The target is a DUF2299 domain-containing protein from Methanomassiliicoccales, and the sequence shown may be just one domain of it.

Target sequence: MDEIVLKVAKRRMREIKTELPHPDIATHFSEGADGIGRIDLFFQGDLIGREFVETATSWKDKGRMDEYRRVLQQKLRLVVMAPRTDAMKVRMMMLELNNWWLFYYMVYGYDSQGRLVRVLRPIPPEKKQSYIT

The site spans strands, loops and a little helix, mixing hydrophobic and charged side chains. The binder is a helical miniprotein of 64 residues.

Starting binder: SLEDRIREAKKQIVIHESILRELIEDLEADPGSEEIARRVAAVARVILELKSELRRVEKALAAQ

Folding the sequences together gives this model.
């Protein structure tokens, strides 16, 4: 795993604790395929979110969109972090996920210091769908 | 089961509240944005619906 990916993941886990201070929220970090960092978020033992630290090359693999789609289909929180120079491209690729799940994903760019900059969230489609069913 | 519906509703409430917090930060950074405000309202409405569902299912479970 690249040192920058680990640095970003450690920073993100600290930010999650600040942003989501609920005492029952826990995080778990693991290394995925191709050196991708993964942070799983749990509430009282239940998976509530999945965050990915992509490498400079991993986000280009078309299987990444399928994995993001699977997270959104489970109605989980999704965050994707990619190198700052690539983050807008990743966001544009993720527009194909823009059905009614736009509220559940964010894209960040990371720099060489591991600092995160938020990219604009995709706009949801105009269709109305019942979320609860 | 009613217990499964309660657990799922609680889970979804936590998820949506985390999203709402982030949207409120976005709105604070861009307070004139009608689009961000619309998203805040949409997520808040889902949270209210989930809390209403939770109360209804909890009441049904207690009545067994």
């Amino acid at each position: 795993m690249d040192e920058i990916v680990l640095k970003v993941a450690k920073r993100r886990m600290r930010e999650i604790k600040t942003e989501l201070p609920h005492p029952d929220i826990a995080t778990h970090f693991s290394e995925g395929a191709d050196g991708i960092g993964r942070i799983d978020l749990f509430f009282q033992g239940d998976l509530i979110g999945r965050e990915f630290v992509e490498t400079a090359t991993s986000w280009k693999d078309k299987g990444r969109m399928d994995e993001y789609r699977r997270v959104l289909q489970q109605k989980l929180r999704l965050v994707v972090m990619a190198p700052r120079t690539d983050a807008m491209k990743v966001r544009m690729m993720m527009l194909e996920l823009n059905n009614w799940w736009l509220f559940y994903y964010m894209v960040y760019g990371y720099d060489s210091q591991g600092r995160l900059v938020r990219v604009l969230r995709p706009i949801p489609p105009e269709k109305k769908q019942s979320y609860i069913t | 089961s009613l217990e499964d519906r309660i657990r799922e509703a609680k889970k979804q409430i936590v998820i949506h509240e985390s999203i709402l917090r982030e949207l409120i930060e976005d709105l604070e950074a861009d307070p004139g944005s009608e689009e961000i405000a619309r998203r805040v309202a949409a997520v808040a409405r889902v949270i209210l619906e989930l809390k209403s569902e939770l109360r209804r299912v909890e009441k049904a479970l207690a009545a067994q």

The binder's first helix makes most of the initial contacts. Its Val14, Ile15 and Ile19 rest against target Phe43, Ile48 and Tyr104, respectively, flanked by salt bridges to target Asp46, Arg77 and Arg118. All structures here are predicted, and every effect on binding is a computed judgment of the interface, not a measurement.

## Mutant 1

The binder's arginine 39 changes to tyrosine, valine 46 to isoleucine and leucine 61 to tyrosine, all in the second helix. Of the original residues, only Arg39 steadily touches the target, at Phe103.

The mutant is predicted to bind better and becomes the current lead. Tyr39 lies against target Leu102 and Phe103, Ile46 also reaches Phe103, and Tyr61 makes no lasting contact. Better coverage of this hydrophobic patch may explain the gain, though no change is tested alone.

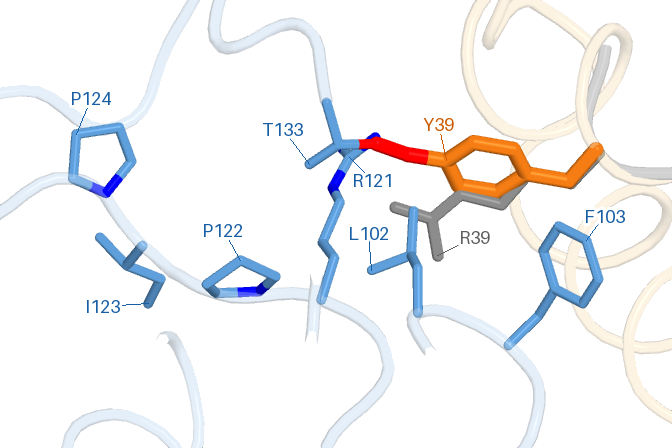
Arginine 39 to tyrosine near target Leu102 and Phe103, with the old side chain gray, the new one orange and target residues blue. The close-ups each come from a single predicted structure, whose polar contacts are dashed; the text goes by what most predictions agree on, which may be fewer bonds.

## Mutant 2

Histidine 16 changes to isoleucine, aspartate 26 to tyrosine and aspartate 30 to tryptophan. In the current lead, His16 hydrogen-bonds to target Tyr104, Asp26 pairs with target Arg118, and Asp30 sits in a loop without a target partner.

Predicted binding is much weaker. The binder shifts, placing Ile16 against target Tyr131 and Tyr26 against target Met106, Leu120 and Pro122, while its Lys11 loses a hydrogen bond to the target's Leu47 backbone. The new packing apparently cannot replace the lost polar interactions.

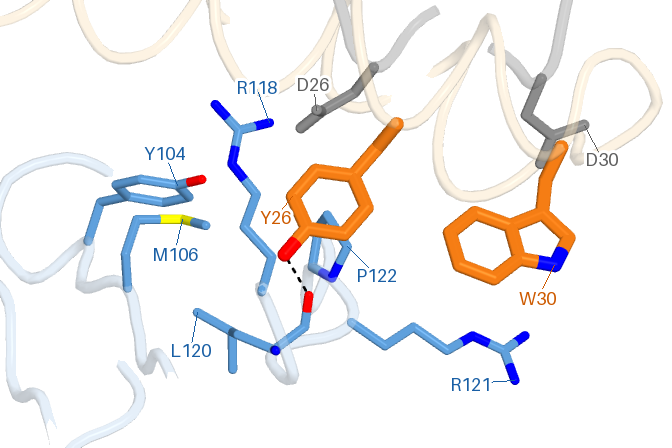
Aspartate 26 to tyrosine and aspartate 30 to tryptophan, with target Met106, Arg118 and Leu120.

## Mutant 3

Lysine 10 changes to glutamine, isoleucine 19 to arginine and aspartate 26 to glutamate. On the target, the lysine grazes Phe43, the isoleucine meets Phe103 and Tyr104, and the aspartate pairs with Arg118.

The calculation strongly disfavors this set. Arg19 hydrogen-bonds to the target's Phe103 backbone, but the binder moves, losing that salt bridge and its bonds to the backbone of target Leu47 and Lys75. Keeping the charge at position 26 may not suffice when the geometry changes.

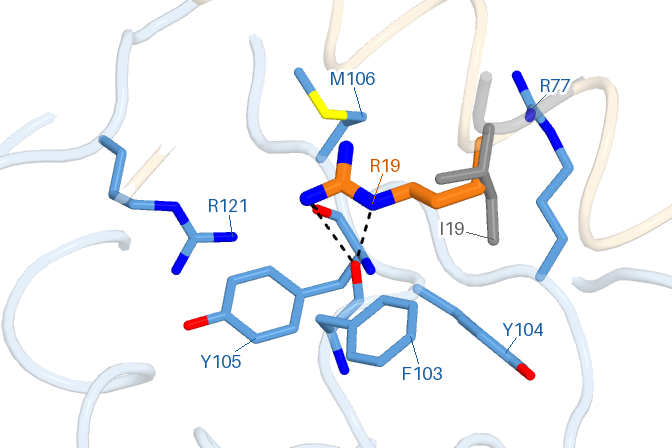
Isoleucine 19 to arginine, with target Arg77, Phe103 and Tyr104.

## Mutant 4

The changes are glutamate 8 to tryptophan, histidine 16 to isoleucine and tyrosine 39 to methionine. Binder Glu8 has no steady partner, His16 bonds to target Tyr104, and Tyr39 covers target Leu102 and Phe103.

Together they are predicted to be severely damaging. No reliable complex emerges, although losing the histidine's hydrogen bond is a plausible contributor.

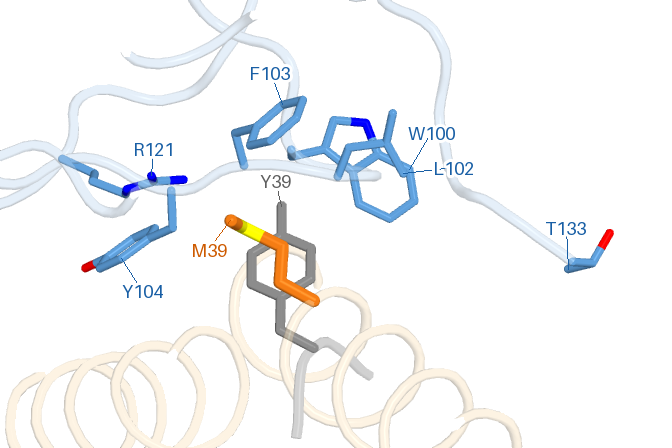
Tyrosine 39 to methionine, with target Leu102 and Phe103.

## Mutant 5

Isoleucine 15 changes to glutamate, glutamate 22 to arginine and glutamate 35 to leucine. The original residues respectively touch target Ile48, pair with target Arg77 and brush target Arg121.

The mutant is predicted to bind far worse and cannot be placed with confidence. Burying a carboxylate against a hydrophobic residue and setting arginine opposite arginine could both be costly.

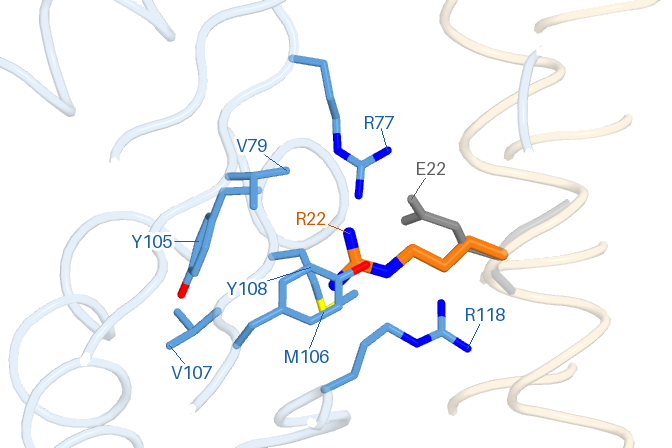
Glutamate 22 to arginine, overlaid on the lead's pose near target Arg77 and Arg118.

## Mutant 6

Lysine 11 changes to glutamate, isoleucine 15 to valine and isoleucine 36 to leucine. Binder Lys11 bonds to the target's Leu47 backbone and, like Ile15, contacts target Ile48. Ile36 skims target Arg121.

Predicted binding falls sharply, and the binder's position is uncertain. Glutamate cannot donate lysine's hydrogen bond, and the shorter valine may pack less fully.

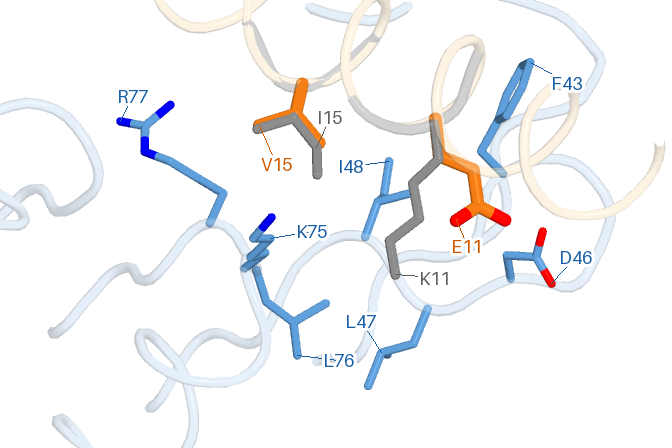
Lysine 11 to glutamate and isoleucine 15 to valine, overlaid on the lead's pose near target Leu47 and Ile48.

## Mutant 7

This mutant takes arginine 7 to histidine, isoleucine 19 to valine and tyrosine 39 to tryptophan. Arg7 forms a salt bridge with target Asp46, while the other two sit around target Phe103.

It is heavily disfavored by the calculation. No dependable contacts can be read, but a lost charge pair and reduced bulk at position 19 are possible causes.

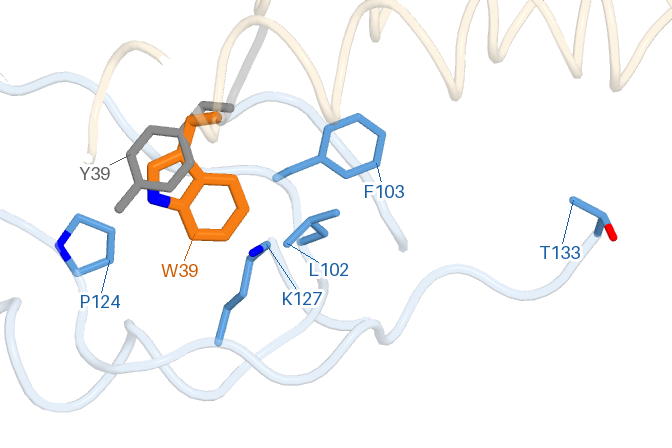
Tyrosine 39 to tryptophan, with target Leu102 and Phe103.

## Mutant 8

Lysine 10 changes to glutamine, lysine 11 to tyrosine and tyrosine 39 to phenylalanine. Their target partners in the current lead are, in order, Phe43 (lightly), Leu47 and Ile48, and Leu102 and Phe103.

Predicted binding is far weaker, with no trustworthy placement. As in mutant 6, removing the amine of binder Lys11 may release an anchor to the target backbone.

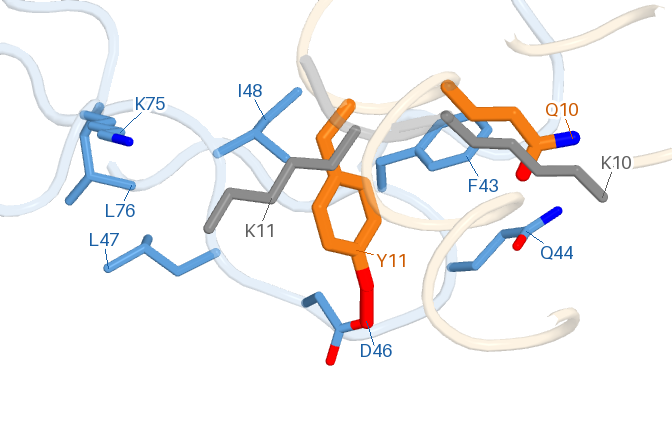
Lysine 11 to tyrosine and lysine 10 to glutamine, with target Phe43, Leu47 and Ile48.

## Mutant 9

Glutamate 3 changes to arginine, alanine 29 to lysine and tyrosine 39 to serine. Only the tyrosine engages the target, at Leu102 and Phe103.

The changes are predicted to be tolerated, with no clear gain, so the current lead stays. Ser39 hydrogen-bonds to target Arg121 and touches target Pro124, while the other two remain unengaged. These contacts may compensate for the missing ring.

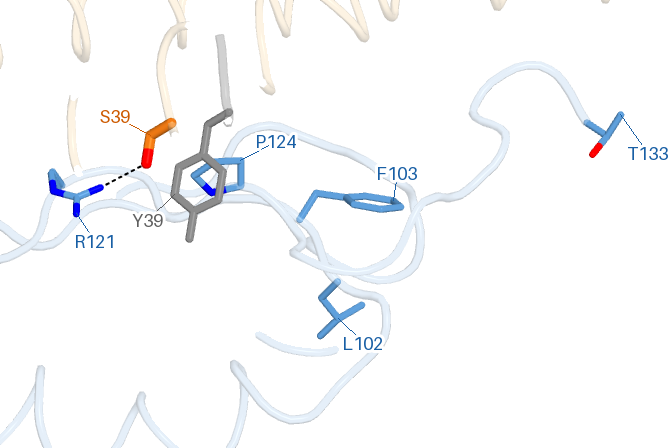
Tyrosine 39 to serine, with target Arg121 and Pro124.

## Mutant 10

Isoleucine 15 changes to phenylalanine, aspartate 26 to leucine and glutamate 35 to aspartate. Beforehand, they meet target Ile48, Arg118 and, faintly, Arg121, respectively.

The combination is predicted to be very damaging and yields no convincing complex. Leucine cannot keep the salt bridge, and the ring may crowd position 15.

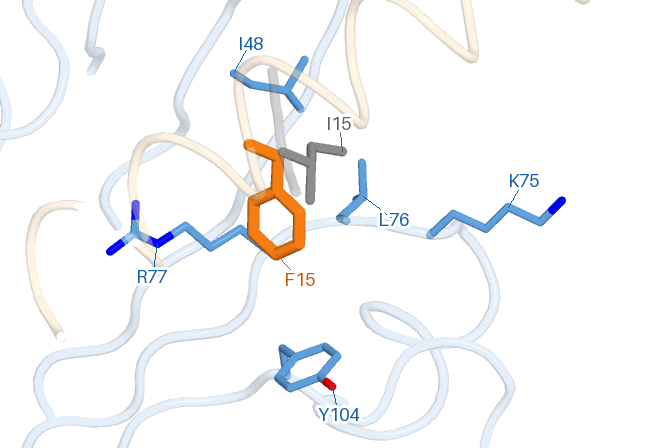
Isoleucine 15 to phenylalanine, with target Ile48 and Arg77.

## Mutant 11

The changes are isoleucine 15 to tryptophan, valine 43 to phenylalanine and isoleucine 46 to tyrosine. Ile15 rests on target Ile48, and the other two on target Phe103.

This mutant is predicted to bind much worse. Its placement is unresolved, but the larger rings may hold the helices away from the surface.

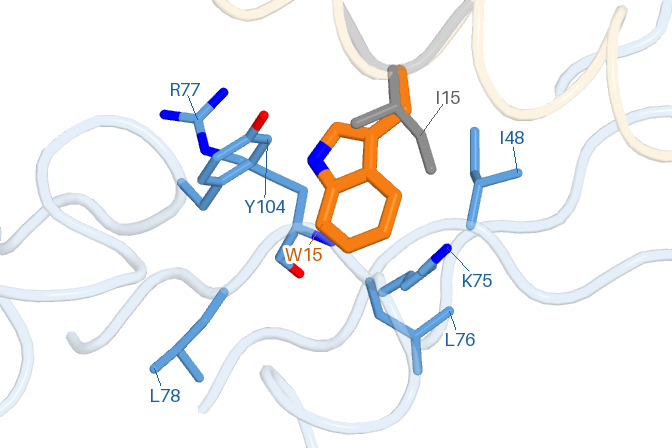
Isoleucine 15 to tryptophan, overlaid on the lead's pose near target Ile48 and Arg77.

## Mutant 12

Arginine 7 changes to threonine, glutamate 8 to asparagine and glutamate 22 to aspartate. Binder Arg7 and Glu22 pair with target Asp46 and Arg77, respectively, whereas Glu8 is free.

The calculation strongly disfavors the mutant and settles on no firm arrangement. Threonine removes one salt bridge, and the shorter aspartate may strain the other.

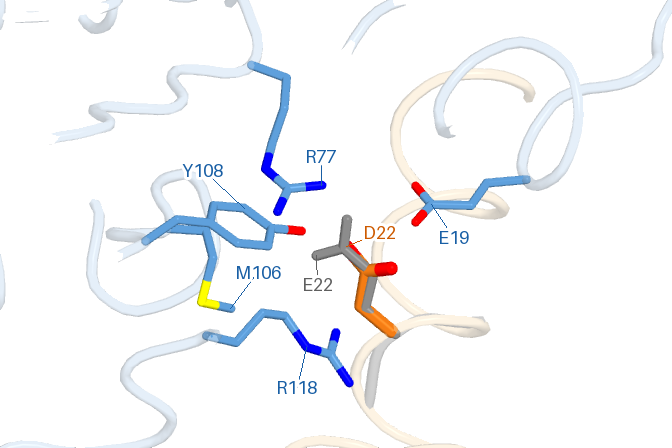
Glutamate 22 to aspartate, overlaid on the lead's pose near target Glu19 and Arg77.

## Mutant 13

Isoleucine 15 changes to tyrosine, glutamate 22 to tyrosine and arginine 38 to phenylalanine. The isoleucine contacts target Ile48, the glutamate pairs with target Arg77, and the arginine has no steady partner.

Predicted binding is much weaker. Both tyrosines reach target Arg77, but the binder slides and loses its bonds to the backbone of target Leu47 and Lys75. The rings seem to gain contacts at the expense of the helix's alignment.

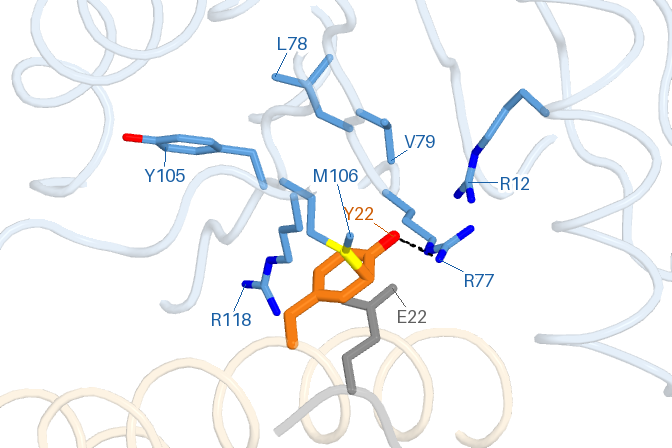
Glutamate 22 to tyrosine, with target Arg77, Met106 and Arg118.

## Mutant 14

Isoleucine 19 changes to tryptophan, glutamate 22 to isoleucine and glutamate 35 to aspartate. Ile19 touches target Phe103 and Tyr104. Glu22 pairs with target Arg77 but lies near the target's like-charged Glu19, and Glu35 grazes target Arg121.

The set is predicted to be highly advantageous and becomes the current lead. Trp19 nestles among target Arg77, Tyr104, Tyr105, Met106 and Pro122. Ile22 meets target Glu19 and Met106, while Asp35 makes no lasting contact. Broader packing and relief of repulsion probably outweigh the lost salt bridge, though their contributions cannot be separated.

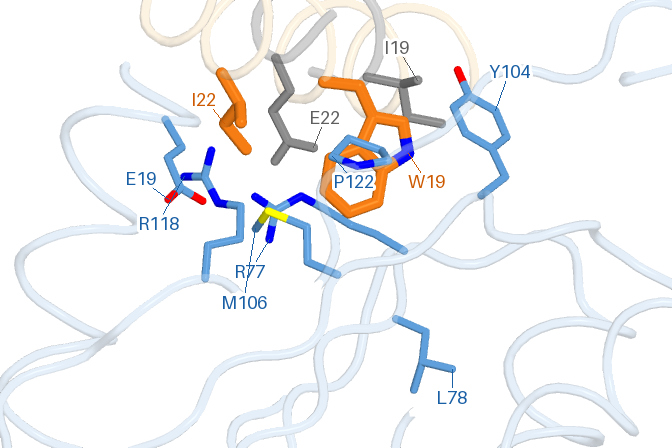
Isoleucine 19 to tryptophan and glutamate 22 to isoleucine, with target Glu19, Arg77, Tyr104 and Met106.

## Mutant 15

Arginine 7 changes to histidine, histidine 16 to methionine and leucine 50 to tryptophan. On the target, the arginine pairs with Asp46, the histidine bonds to Tyr104, and the leucine touches Tyr131 and Ile132.

The mutant is predicted to bind worse than the new lead. Binder Met16 and Trp50 keep the same packing partners, but the hydrogen bond and salt bridge disappear, which likely explains the decline.

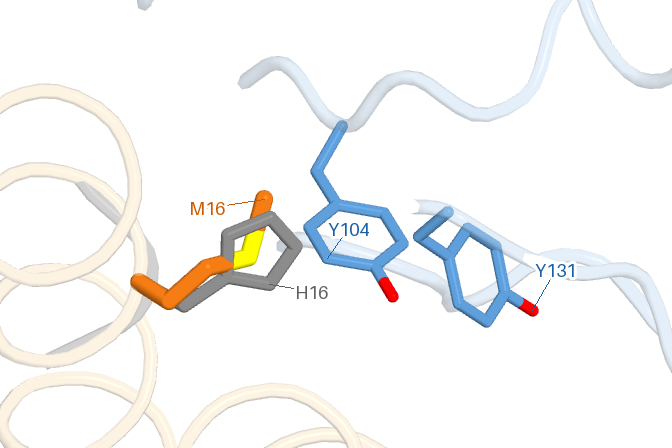
Histidine 16 to methionine, with target Tyr104 and Tyr131.

## Mutant 16

Arginine 7 changes to tyrosine, histidine 16 to leucine and glutamate 49 to aspartate. The originals contact target Asp46, Tyr104 and, marginally, Lys128, respectively.

These changes are strongly disfavored by the calculation. Tyr7 hydrogen-bonds to target Asp46 and the Phe43 backbone, and Leu16 meets target Phe103. However, the bonds to target Leu47, Lys75 and Tyr104 vanish, suggesting a poorly seated helix.

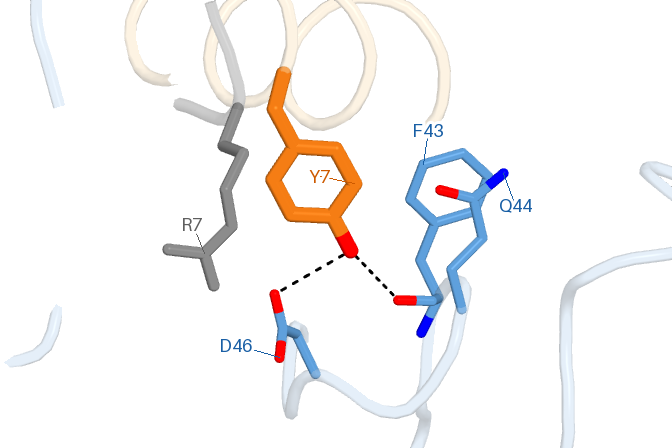
Arginine 7 to tyrosine, with target Phe43, Gln44 and Asp46.

## What the target wants

Mutant 14 is the best design overall, with far stronger predicted binding than the start. It combines Trp19, Ile22 and Asp35 with Tyr39, Ile46 and Tyr61 from mutant 1.

Final binder: SLEDRIREAKKQIVIHESWLRILIEDLEADPGSEDIARYVAAVARIILELKSELRRVEKAYAAQ

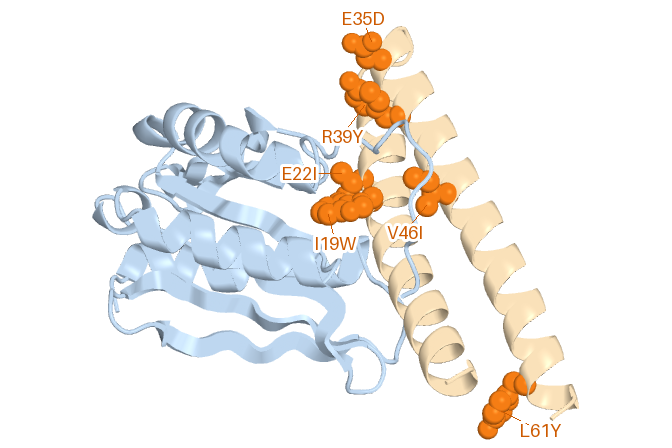
The final complex, with the target pale blue, the binder pale orange and side chains that differ from the start as orange spheres.

The predictions favor a first helix with a hydrophobic center: isoleucine at 15 against target Ile48, a broad aromatic at 19 beside target Tyr104 and Met106, and an aliphatic residue at 22. Around it, they favor binder Arg7 and Asp26 for salt bridges, Lys11 and Gln12 for hydrogen bonds to the target backbone, and His16 opposite target Tyr104. The second helix adds support, and its position 39, which ends up against target Arg121, Ile123 and Pro124, appears to accept tyrosine or serine.

Because the changes come in groups, these preferences are inferences. They argue against resizing or charging position 15, placing arginine at 19 or 22, and trading the flanking polar anchors for extra bulk.